# Designing a minibinder against Orf26

The target was Orf26, a protein from the Caudoviricetes, or tailed bacteriophages; the sequence used may be just one domain of it.

Target sequence: MVLESLNKDMKTKNKVLIIAAFPAMGKTYFTEHNSKYTKQILDSDSSLFSWSYNHMGNGRTRNPQFPYNYLDYIAYMYRSLQDYPVMELKGLSQVSGIIFTSTHSDVIRGLKKYGLPFTAVIPNSKSVLMERLDTRNDPMAKMLDENYDKFTNDVKANAGSVIISGLTISEIVANGEWF

The site lay across a tyrosine-rich helical surface and its neighbouring loops. All structures and binding effects here came from computation rather than experiment.

Starting binder: MKLEEVLEVIDKVRKKTDNKEFRKALLNVAGYAIQEAYQKGEVPIEDVEKNIRKDSKNPELVEEFIKALKEKA

This 73-residue minibinder had no reliably predicted pose on the target. Each variant was made from the running best and compared with it. Mutations always refer to the binder.

## R to Q at position 14, Q to V at position 35

Here R to Q at position 14, in helix 1, with Q to V at position 35, in helix 2, lowered predicted binding. Neither parent nor variant docked convincingly, so contacts could not explain the drop. The start remained the running best.

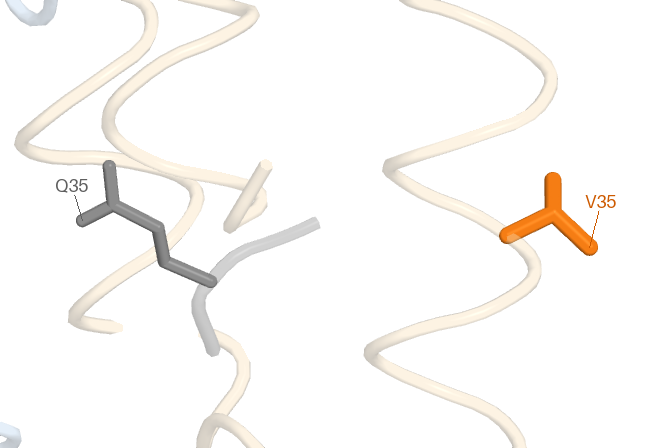
Q to V at position 35, with the old binder overlaid on the new pose and no target residue near enough to draw (throughout, old side chains are gray, new ones orange and target residues blue). Here and below, any dashes link polar atoms that lie close in one sampled model; the discussion ignores those that don't recur across predictions.

## R to Y at position 14, G to K at position 31

Given R to Y at position 14 and G to K at position 31, in helix 2, the model expected diminished binding. Again there was no trustworthy pose to interpret, and both mutations were dropped.

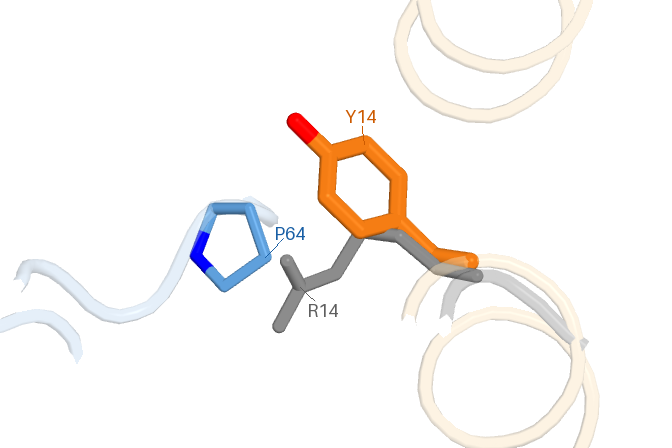
R to Y at position 14 near target P64, with the old binder overlaid on the new pose.

## R to Q at position 23, A to I at position 30

With R to Q at position 23 and A to I at position 30, both in helix 2, the predicted association improved greatly. A well-defined pose appeared, with Q23 resting against target K39 and I30 against target Y73 and Y76. Removing a positive charge beside a lysine could have helped, as could offering aromatic rings more hydrophobic surface. The pair became the running best.

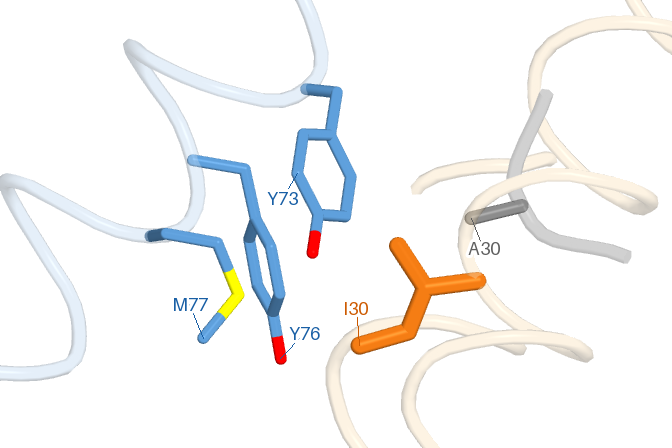
A to I at position 30, with target Y73, Y76 and M77.

## Q to R at position 23, N to Q at position 28

Modelled next were Q to R at position 23 and N to Q at position 28, in helix 2, which appeared to impair binding. R23 still lay against target K39 and added a hydrogen bond to target T38, but binder K20 lost its packing on T38. Q28 grazed target L48, where N28 had made no stable contact. The new bond perhaps failed to offset placing like charges together, and the pair was discarded.

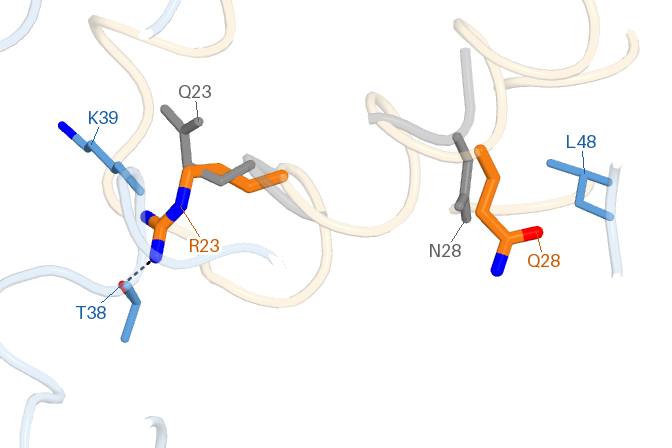
Q to R at position 23 and N to Q at position 28, with target T38, K39 and L48.

## Q to R at position 23

On its own, Q to R at position 23 sharply lowered predicted binding. Glutamine had packed against target K39, whereas arginine left no dependable pose, even with I30 present. This suggested that removing the arginine had mattered to the earlier gain, plausibly by relieving repulsion from K39. Q23 stayed.

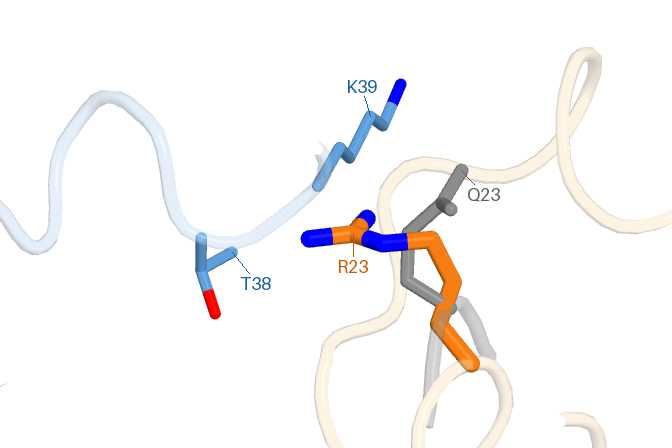
Q to R at position 23, with target T38 and K39.

## N to Q at position 28

Given only N to Q at position 28, the model expected essentially unaltered binding. The longer amide just brushed target L48, which apparently added little. The running best kept N28.

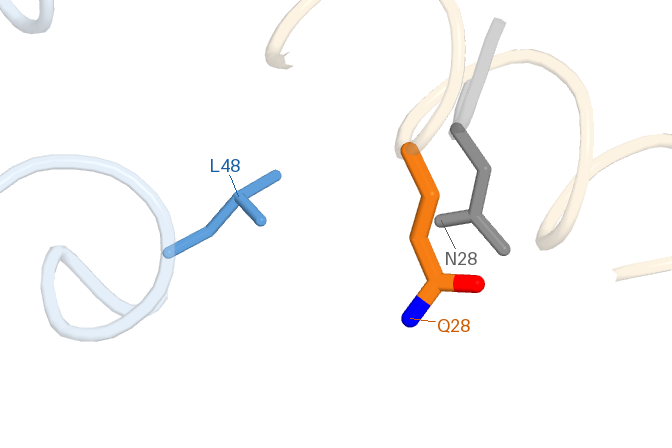
N to Q at position 28, with target L48.

## Q to L at position 23, Y to G at position 38

With Q to L at position 23 and Y to G at position 38, in helix 2, the modelled association deteriorated. Leucine packed against target K39 as glutamine had. Binder Y38, however, had packed against target Q65, N69 and D72 and hydrogen-bonded to D72 and the backbone of Y68, while glycine kept only a faint touch on Q65. Losing the ring and hydroxyl was the likelier cause, though it was not tested alone. Neither mutation was kept.

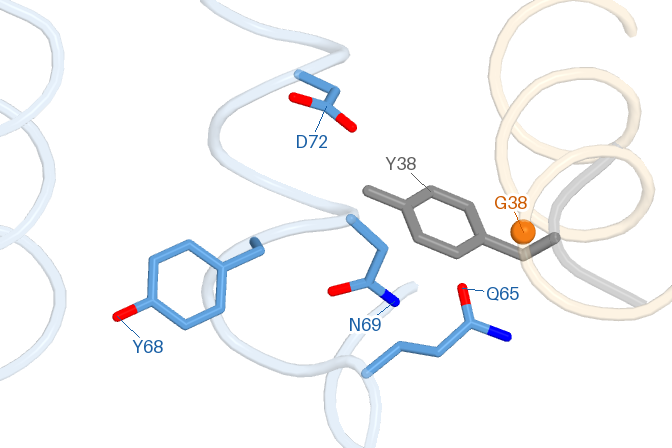
Y to G at position 38, with target Q65, Y68, N69 and D72.

## R to E at position 14

In this case the model was given R to E at position 14, which appeared to impair binding severely. R14 had hydrogen-bonded to target Y84 and the backbone of target K39; with glutamate, no credible pose remained. Arginine's long side chain donates hydrogen bonds, and a shorter acceptor presumably could not replace it. R14 was retained.

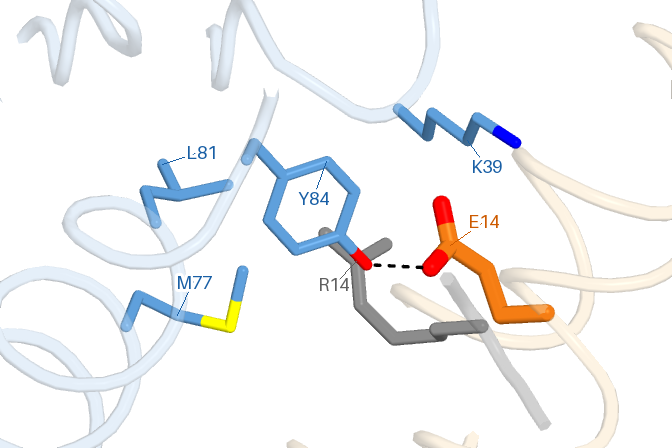
R to E at position 14, with target K39, M77, L81 and Y84.

## T to D at position 17

Here T to D at position 17, in the loop between helices 1 and 2, raised predicted binding. T17 had scarcely reached target K39, but the backbone of D17 hydrogen-bonded to it, as did the backbone of binder R14. Since these were main-chain bonds, aspartate may have helped by shaping the loop or making the lysine's surroundings more negative. This became the running best.

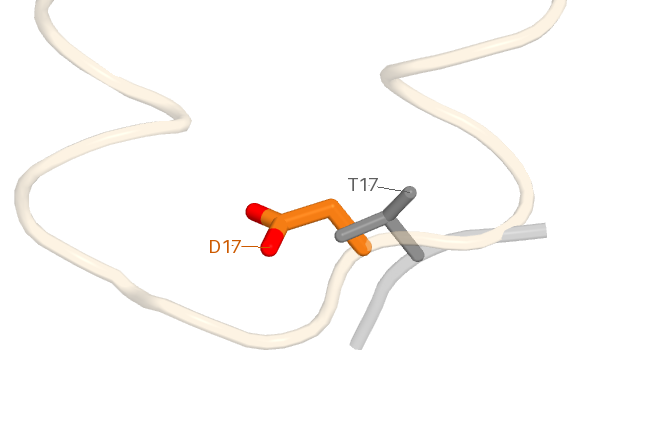
T to D at position 17, with no target residue near enough to draw.

## Q to R at position 23, N to Q at position 28, alongside D17

Given Q to R at position 23 and N to Q at position 28 on this background, the model expected greatly diminished binding. Locally little changed: position 23 still met target K39 and position 28 skimmed target L48. Elsewhere, binder R14 lost its backbone bond to K39, and binder Q35 and Y38 lost their packing on target F49 and Y68, respectively. Arginine beside K39 may have unsettled the whole pose. The pair was rejected.

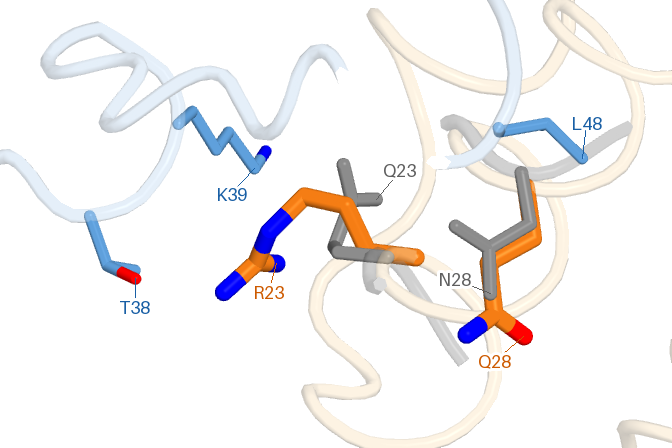
Q to R at position 23 and N to Q at position 28, with target T38, K39 and L48.

## R to W at position 14, Y to F at position 32

With R to W at position 14 and Y to F at position 32, in helix 2, the predicted association deteriorated badly. R14 had bonded to target K39 and Y84, and Y32 had leaned on target L48, but the variant had no reliable pose. Bulky tryptophan was the more obvious suspect, although the missing tyrosine hydroxyl could not be excluded. Both were dropped.

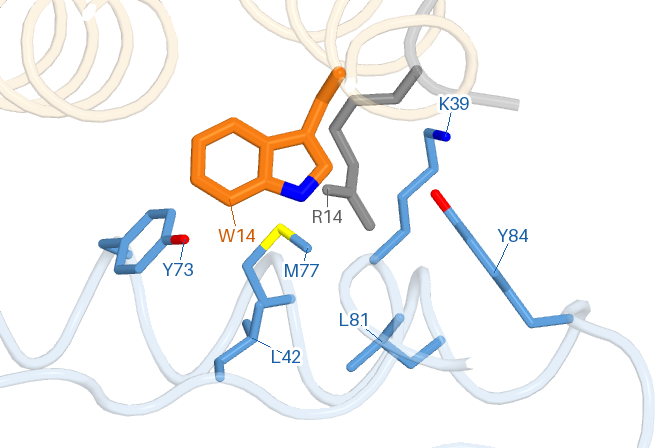
R to W at position 14, with target K39, L42, Y73, M77, L81 and Y84.

## N to Q at position 28, alongside D17

Modelled alone on this background, N to Q at position 28 appeared to impair binding. Either amide only grazed target L48, while binder Q35 traded its packing on target F49 for a hydrogen bond to target N69. That trade may have been unfavourable, but the contacts did not reveal why it happened. N28 stayed.

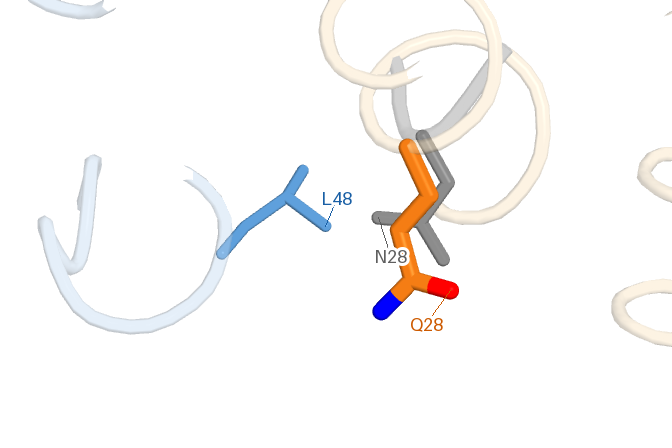
N to Q at position 28, with target L48.

## R to E at position 14, K to G at position 20

Here R to E at position 14 with K to G at position 20, in helix 2, lowered predicted binding steeply. The pose became uncertain, leaving no support for R14's bonds to target K39 and Y84 or K20's packing on target T38. Glutamate alone had done similar damage earlier, so glycine's share was unclear. The running best was unchanged.

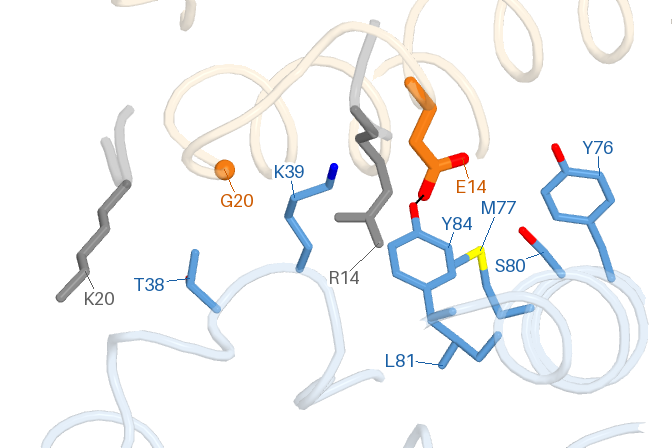
R to E at position 14 and K to G at position 20, with target T38, K39, Y76, M77, S80, L81 and Y84.

## D to T at position 11, I to A at position 30

Given D to T at position 11, in helix 1, and I to A at position 30, the model expected improved binding. D11 had hydrogen-bonded to target Y76 and S80, whereas T11 engaged Y76 through both side chain and backbone. A30 kept contact with Y76 but not target Y73. Meanwhile binder L27 left target M77, packed against target L42 and made a backbone hydrogen bond to Y73.

The smaller residue may have let helix 2 settle differently, though neither mutation could be credited separately. Isoleucine was evidently dispensable in this setting, and the variant became the running best.

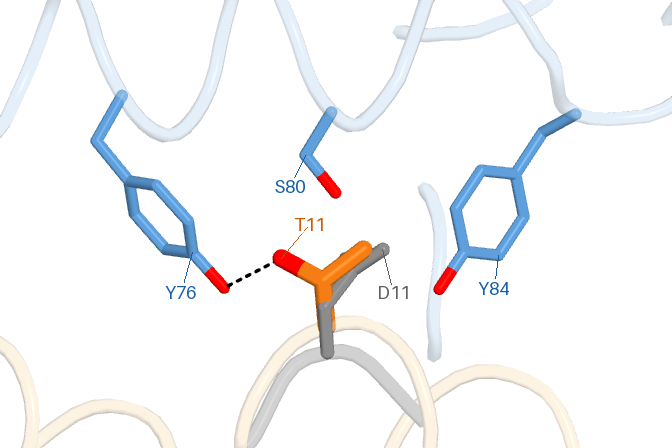
D to T at position 11, with target Y76, S80 and Y84.

## K to R at position 15, D to S at position 17

With K to R at position 15, in helix 1, and D to S at position 17, the predicted association seemed to hold. Both positions kept their backbone bonds to target K39, so these did not require aspartate, and R15 packed against target Y84 as K15 had. Binder R14 gained contact with target L42, while binder D18 lost its salt bridge to K39. These shifts may have cancelled, and the pair was not adopted.

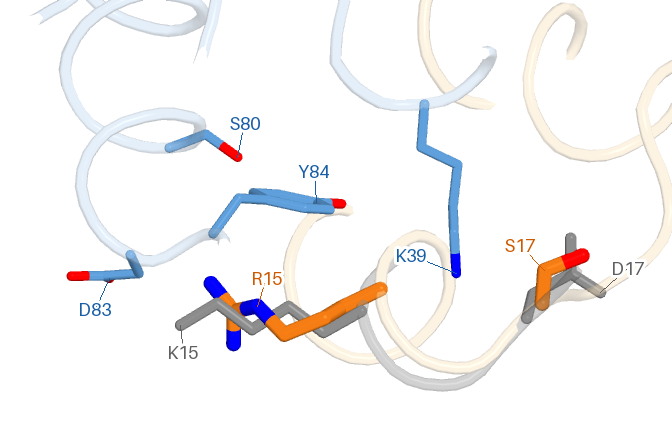
K to R at position 15 and D to S at position 17, with target K39, S80, D83 and Y84.

## The overall best design

The best design differed from the start by D to T at position 11, T to D at position 17 and R to Q at position 23. It had a confidently modelled interface and far better predicted binding.

Final binder: MKLEEVLEVITKVRKKDDNKEFQKALLNVAGYAIQEAYQKGEVPIEDVEKNIRKDSKNPELVEEFIKALKEKA

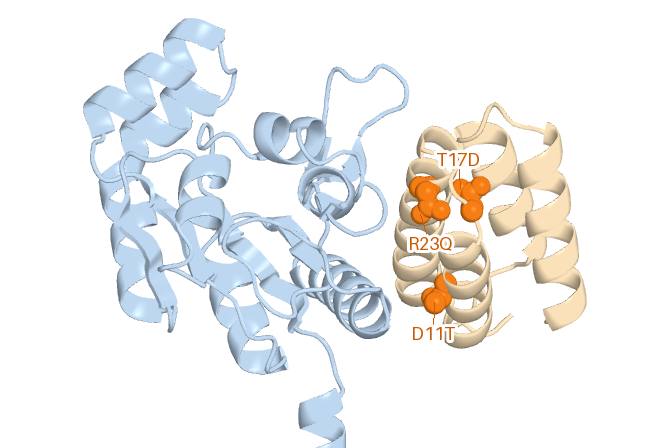
The final complex, with the target pale blue, the binder pale orange and side chains that differ from the start as orange spheres.

## What this target wants from a binder

The predictions favored surrounding target K39 with hydrogen-bond acceptors and negative charge: the backbone of binder positions 14, 15 and 17, an acidic D18, and a neutral Q23 alongside. Aspartate was preferred over threonine at position 17. Position 14 called for arginine, reaching target Y84 and the K39 backbone, with binder K15 and K20 packing against Y84 and T38, respectively.

Over the target's tyrosines, the favored arrangement put binder L7, a small polar T11 and a compact A30 against Y76, with hydrophobic L27 and I34 contacting Y73. Further along, binder Q35 met target L48 and F49, and Y38 supplied a ring and hydroxyl near target Y68 and D72. Several of these positions were never varied alone, so their roles were inferred from the modelled contacts.

The predictions argued most strongly against arginine at position 23 and replacing R14, especially with glutamate. Stripping Y38 to glycine also looked costly, and glutamine at position 28 was neutral at best.